The target is a DUF3263 domain-containing protein from Trueperella, possibly just one domain of it.

Target sequence: MTELERTILRIERGWWHLGATRDQAIRGELGMSPSKYYMLLSRMLDSERVWRADPVLVDRLRRLREGRLAERRSGEE

Starting nanobody, numbered sequentially along the chain: QVKLQESGGGLVQPGGSLRLSCASSVPLSSLTTTGWYRQAPGKQRELVAGIFGPDAEGYADSVKGRFTISRDDAKNTVFLQMNSLTTEDTAVYYCNAQERVRGSLKFYWGQGTQVTVSS

In silico complex, binder last:
Amino acid sequence: MTELERTILRIERGWWHLGATRDQAIRGELGMSPSKYYMLLSRMLDSERVWRADPVLVDRLRRLREGRLAERRSGEE
Amino acid sequence: QVKLQESGGGLVQPGGSLRLSCASSVPLSSLTTTGWYRQAPGKQRELVAGIFGPDAEGYADSVKGRFTISRDDAKNTVFLQMNSLTTEDTAVYYCNAQERVRGSLKFYWGQGTQVTVSS
Repeated sequence: MTELERTILRIERGWWHLGATRDQAIRGELGMSPSKYYMLLSRMLDSERVWRADPVLVDRLRRLREGRLAERRSGEE
Repeated sequence: QVKLQESGGGLVQPGGSLRLSCASSVPLSSLTTTGWYRQAPGKQRELVAGIFGPDAEGYADSVKGRFTISRDDAKNTVFLQMNSLTTEDTAVYYCNAQERVRGSLKFYWGQGTQVTVSS
């Protein structure tokens, strides 16, 4: 797993230790836009390499992602 | 529509073993992830073990070295071999499958099978 991927997982485990908001932690730790970060995170959640490294975290984040998608679809109808 | 049927739960003494089975109504190759969760009274449902794709196994730290997940594609069945059981393993165990549908994952659950570890 790359250093970037490890940092992204570290932010997801405890971003509240890194900044007042997740977006602030993302900018502070990685210097990247939150939009790019969430795109990378979503790809990582479907990666075998990342899943092997932390299956419990990845599975939790998958469920959260799919829950947000389901909530968004309900709100848009 | 994926249907999952668990079996193999029961009452077992500490230090004992059980083997759980989960029969799938679809080929396992059509699923992104298959696995086992458990839920103890008053706790949230948590991942125990999973297989991503055909052979990538993952385990919760609390069960590493004691539990083994496996699958038999010809029988559309996923197994959980549970060894060295303790009372802390007492829970309802749920089979889970995840299916990629376009850009989303659909989650399917069995009805659960009770595992009770007690002397």

Every structure and binding effect described here is a computed prediction, not a measurement.

## F52M, D55P and Y59S

In the binder's CDR2, Phe52 packs against the target's Ser47, Glu48, Trp51 and Arg62, Asp55 sits near like-charged Glu48, and Tyr59 grazes Pro55. True or false: these edits would favor binding over the starting design, our template?

False; predicted binding is about the same, and the template stays. Met52 keeps all but the Ser47 contact, suggesting that a long, flexible side chain can substitute for the ring. The new proline and serine hardly touch the target.

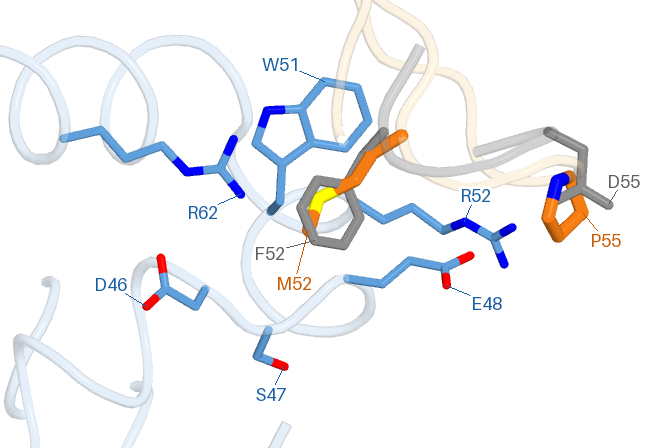
F52M and D55P near the target's Glu48, Trp51 and Arg62, with old side chains gray, new ones orange and target residues blue. The close-ups each come from a single predicted structure, whose polar contacts are dashed; the description keeps to bonds found in a majority of the models.

## F52I

Does replacing only Phe52, which rests against the target's Trp51 and nearby residues, do anything to binding?

Yes, predicted binding weakens sharply, and no reliable pose emerges. Short, branched isoleucine probably lacks the reach of phenylalanine or methionine.

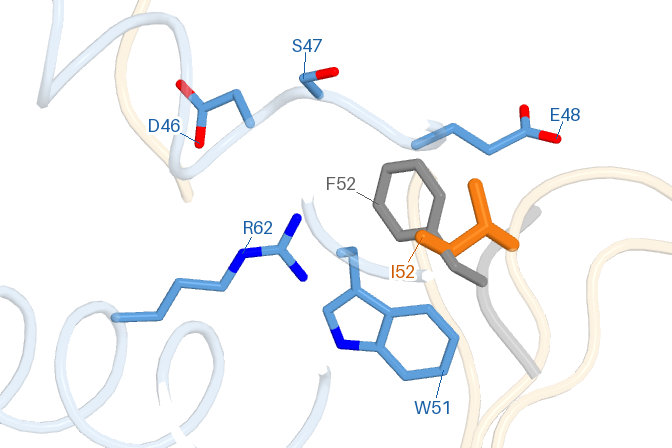
F52I beside the target's Ser47, Glu48, Trp51 and Arg62.

## G103I

The binder's Gly103, in CDR3, makes no steady contact. Which way does isoleucine shift affinity?

Neither; predicted affinity holds level. Ile103 only brushes the target's Glu66 and Leu69. The binder's Ser104 gains a hydrogen bond to Arg73 while its Phe107 leaves Arg62, perhaps an even trade.

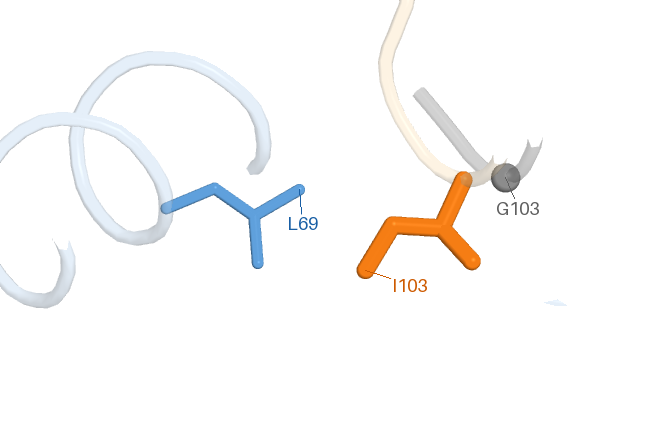
G103I beside the target's Leu69.

## E57Y and G58Y

In CDR2, Glu57 grazes the target's Trp51, and Gly58 grazes Trp51 and Pro55. True or false: two tyrosines would favor binding?

False; the mutant is predicted to bind far worse and has no dependable pose. The rings may crowd the helix, or the loop may need glycine's flexibility.

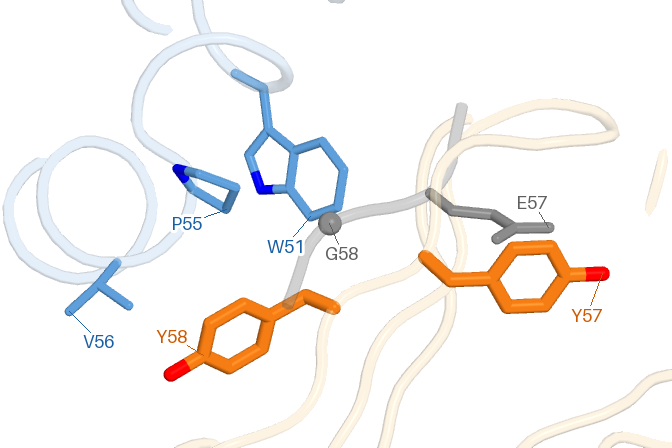
E57Y and G58Y near the target's Trp51, Pro55 and Val56.

## T33H, I51L and L105Q

The binder's Thr33, in CDR1, hydrogen-bonds to Arg62, and its Ile51 skims Trp51. Leu105, in CDR3, packs on Arg62 and Glu66, with a backbone hydrogen bond to the latter. Do these edits affect binding?

Yes, predicted binding strengthens, and this mutant becomes the template. Gln105 hydrogen-bonds to Arg65 and the backbone of Arg62, while His33 and Leu51 touch only lightly. The binder's Asp55 moves away from like-charged Glu48, though Phe52 loses Arg62 and Gln98 loses Asp59. An amide plausibly suits this charged helix, but no edit can be credited alone.

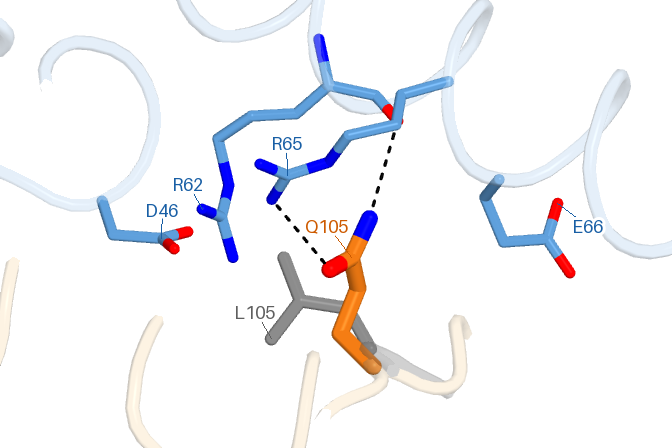
L105Q among the target's Asp46, Arg62, Arg65 and Glu66.

## H33Q and F107E

The binder's His33 lightly touches Trp51 and Arg62, while Phe107, in CDR3, lies against Arg62, Arg63 and Glu66. Where do these edits send affinity?

Downward; predicted affinity drops steeply. Gln33 hydrogen-bonds to Arg62, and Glu107 forms a salt bridge with Arg63, which also bonds to the binder's Tyr37. However, the ring's packing disappears, along with the Phe52 contact to Asp46 and the Gln98 bond to Arg62. Exposed polar bonds may not repay that loss.

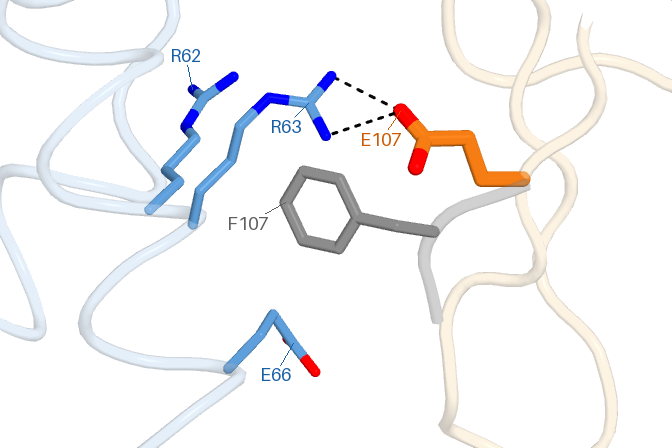
F107E beside the target's Arg62, Arg63 and Glu66.

## S104G

Ser104, in CDR3, just reaches the target's Leu69. True or false: removing its side chain would favor binding?

True, in the prediction, and S104G joins the template. Gly104 only grazes Arg65 and Leu69, but the binder's His33 now packs on Trp51. Glycine may let the loop relax and the binder seat better.

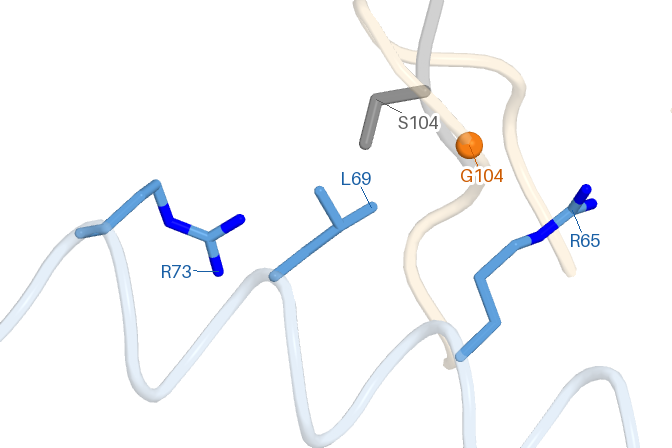
S104G near the target's Arg65, Leu69 and Arg73.

## G103I beside Gly104

The binder's Gly103 now skims Arg65 and Leu69. Does isoleucine do anything in this setting?

Not really; it is predicted to be neutral and is left out. Ile103 packs on Leu69 and its backbone hydrogen-bonds to Arg73, yet these contacts bring no evident benefit.

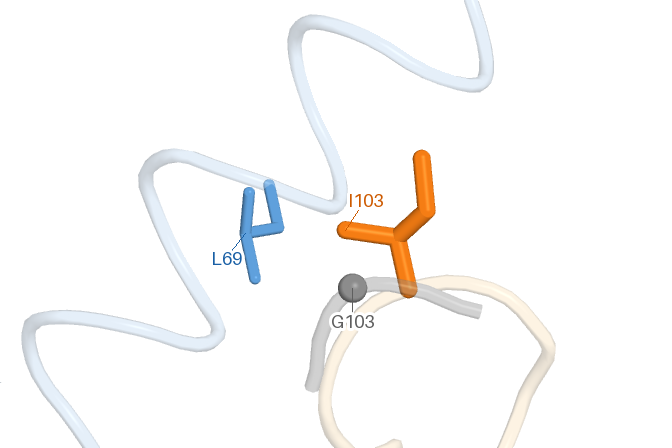
G103I next to the target's Leu69.

## H33I and G50L

The binder's His33 packs on Trp51 and hydrogen-bonds to Arg62, while Gly50, in CDR2, scarcely reaches Trp51. Which way does affinity move?

Upward; predicted affinity rises, and both edits enter the template. Ile33 packs on Trp51 and Arg62, and Leu50 on Trp51 and Asp59. Together they probably enclose the tryptophan in a snugger hydrophobic pocket.

The binder's Asp55 gains a salt bridge with Arg52, despite nearing Glu48 again, and Ala56 gains a backbone hydrogen bond to Trp51. These changes apparently outweigh lost contacts with the target's Pro55, Arg62 and Arg63.

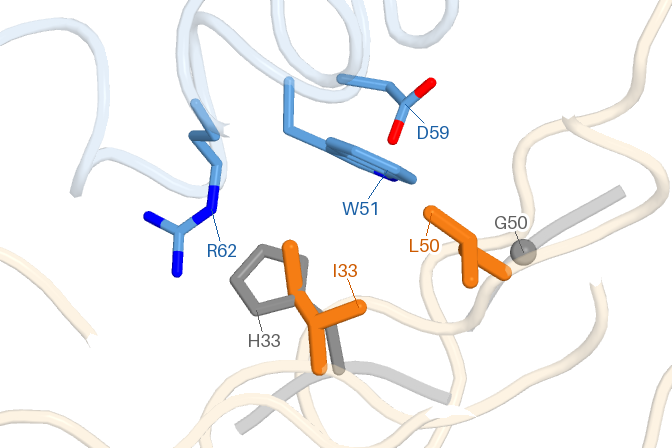
H33I and G50L around the target's Trp51, Asp59 and Arg62.

## I33V, F52Q and F107A

The binder's Ile33 covers Trp51 and Arg62, Phe52 covers Asp46 through Glu48 and Trp51, and Phe107 covers Arg63 and Glu66. True or false: these edits would favor binding?

False; predicted binding is much weaker, with no trustworthy pose. Each edit removes nonpolar surface, a likely cost, though their shares cannot be separated.

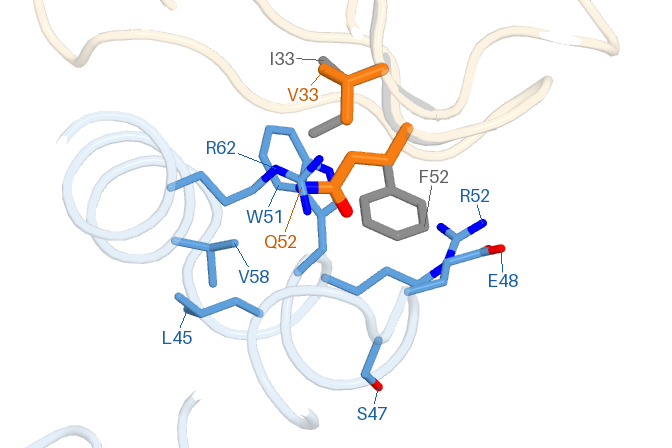
F52Q and I33V, laid onto the template's pose, near the target's Glu48, Trp51 and Arg62.

## A56L and R100Y

Ala56, in CDR2, packs on the target's Glu48 and Arg52 and bonds to Trp51 through its backbone. Arg100, in CDR3, forms a salt bridge with Asp46. Do these edits change binding?

Yes, predicted binding weakens greatly, and the pose changes. Leu56 now meets Leu40, Arg43 and Met44, while Tyr100 packs on Leu30 and Met32 and hydrogen-bonds to Lys36. Crowding at 56 and the missing charge at 100 may both disfavor the original site.

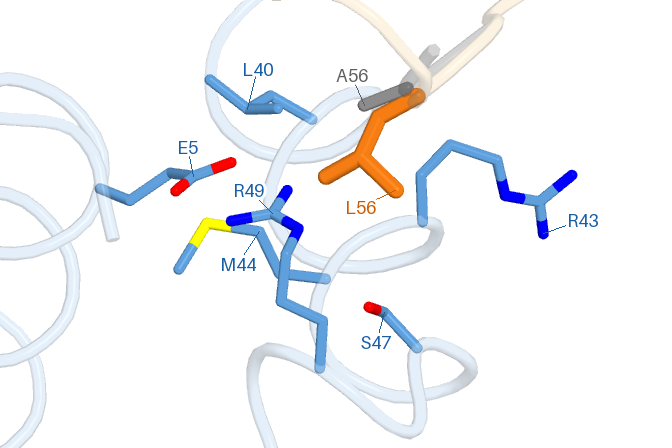
A56L near the target's Leu40, Arg43 and Met44, with the template laid onto the mutant's pose.

## Y59V

Tyr59, in CDR2, only brushes the target's Val56. In which direction does valine shift affinity?

Neither; predicted affinity is about unchanged, so the template stands. Val59 brushes the same residue, though the binder's Leu47 stops packing on it. As with serine earlier, this peripheral position seems tolerant.

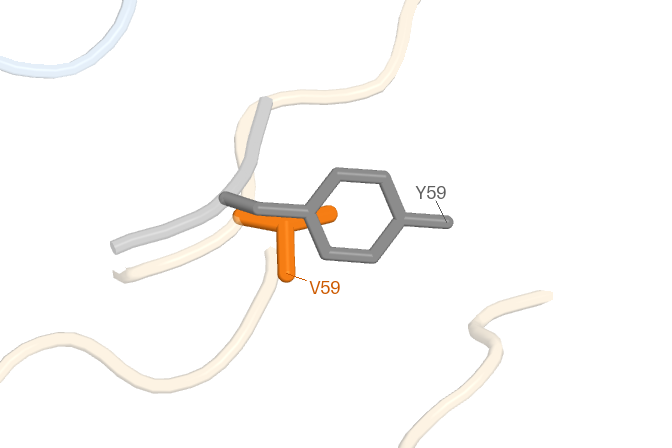
Y59V, with no target residue close enough to be drawn.

## F52L and R100D

The binder's Phe52 spans the patch from Asp46 to Trp51, and Arg100 pairs with Asp46. True or false: these edits would favor binding?

False; predicted binding falls sharply, and no pose is convincing. Asp100 would presumably repel Asp46, and leucine may underfill the ring's space.

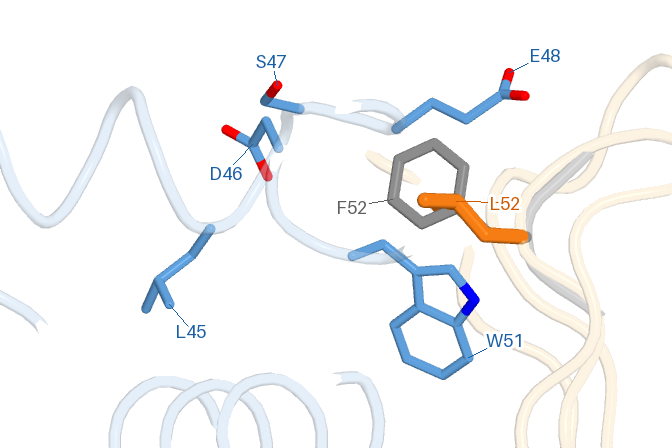
F52L, laid onto the template's pose, near the target's Asp46, Glu48 and Trp51.

## A56Y and R100K

The binder's Ala56 nestles against Glu48, Arg52 and Trp51, and Arg100 bridges to Asp46. Does this pair of edits matter?

Yes, it weakens predicted binding. Lys100 keeps the salt bridge, and Tyr56 packs on Glu48 and Arg52, hydrogen-bonding to the former. But the backbone bond to Trp51 is gone, and the binder's Asp55 leaves Glu48 and its partner Arg52. The ring may push the loop outward, although lysine could contribute to the decline.

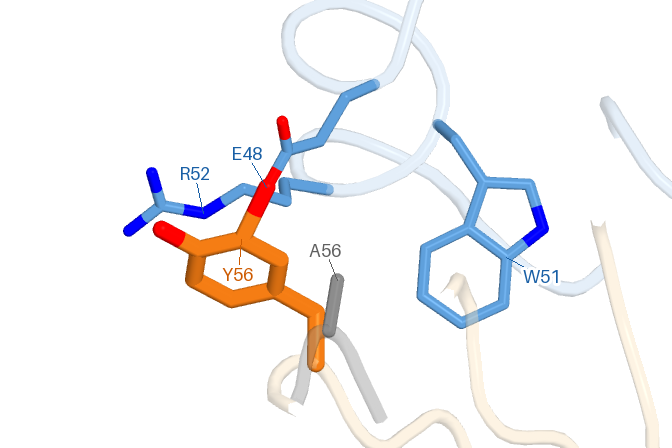
A56Y beside the target's Glu48, Trp51 and Arg52.

## L50Y, F52V and G58K

In CDR2, Leu50 packs on the target's Trp51 and Asp59, Phe52 on Trp51 and Asp46 through Glu48, and Gly58 skims Trp51 and Pro55. Which way does affinity go?

Downward; predicted affinity falls a long way, leaving no reliable pose. Valine is probably too short, while tyrosine and lysine may crowd the helix.

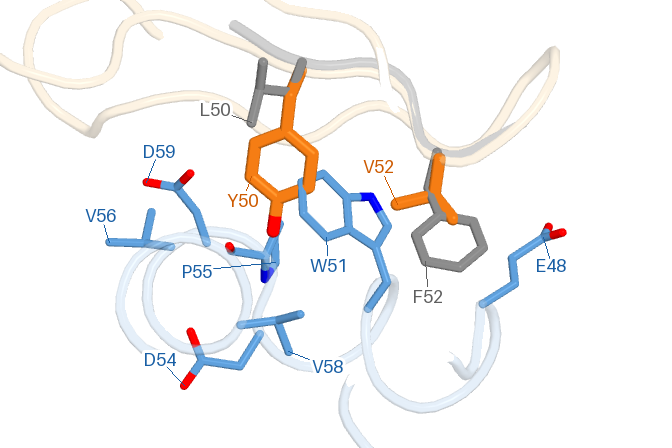
F52V and L50Y, laid onto the template's pose, near the target's Glu48, Trp51 and Asp59.

## A56L and G104I

The binder's Ala56 sits against Glu48, Arg52 and Trp51, while Gly104 grazes Arg65 and Leu69. True or false: larger hydrophobic residues would favor binding?

False; binding is predicted to be far weaker, with no credible pose. Leucine may crowd position 56, and isoleucine may stiffen CDR3.

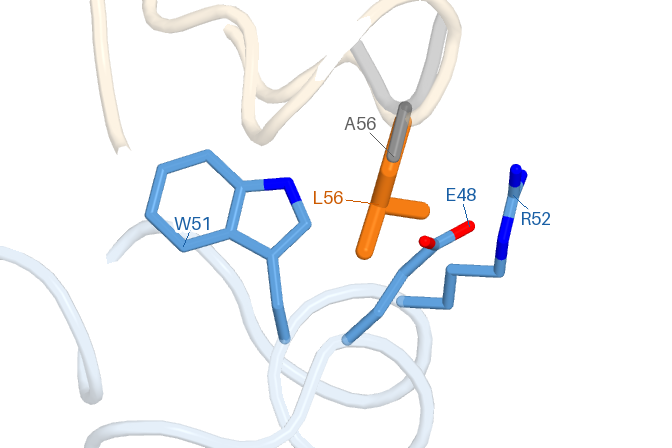
A56L, laid onto the template's pose, near the target's Glu48, Trp51 and Arg52.

## What the target wants

The best design carries T33I, G50L, I51L, S104G and L105Q. It is predicted to bind far better than the start, with a confidently modelled interface.

Final sequence: QVKLQESGGGLVQPGGSLRLSCASSVPLSSLTITGWYRQAPGKQRELVALLFGPDAEGYADSVKGRFTISRDDAKNTVFLQMNSLTTEDTAVYYCNAQERVRGGQKFYWGQGTQVTVSS

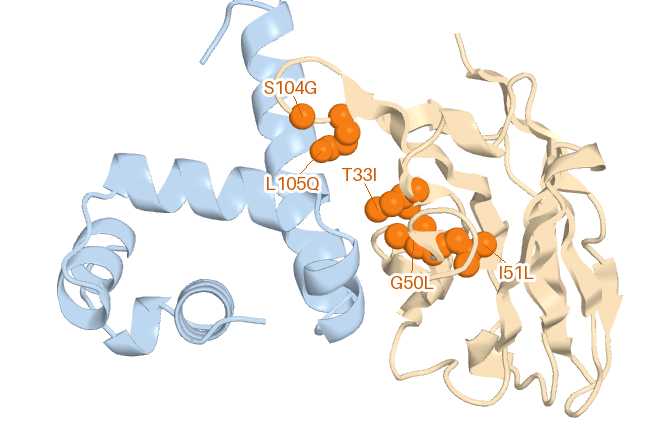
The final complex, with the target pale blue, the binder pale orange and side chains that differ from the start as orange spheres.

The predictions favor nonpolar packing around the target's Trp51, supplied by the binder's Ile33, Leu50 and Phe52. Along the charged helix, they favor Phe107 against Arg63 and Glu66, with Gln105 and Gln98 hydrogen-bonding around Arg62. Framework residues Tyr37 and Leu47, never varied, meet Asp59. Salt bridges link the binder's Arg100 to Asp46 and its Asp55 to Arg52.

They also favor alanine at binder position 56 and glycine at 104, while 59 and 103 appear tolerant. They disfavor branched replacements for Phe52 and, judging only from combined edits, bulk at 56 or 58 and loss of the ring at 107 or the positive charge at 100.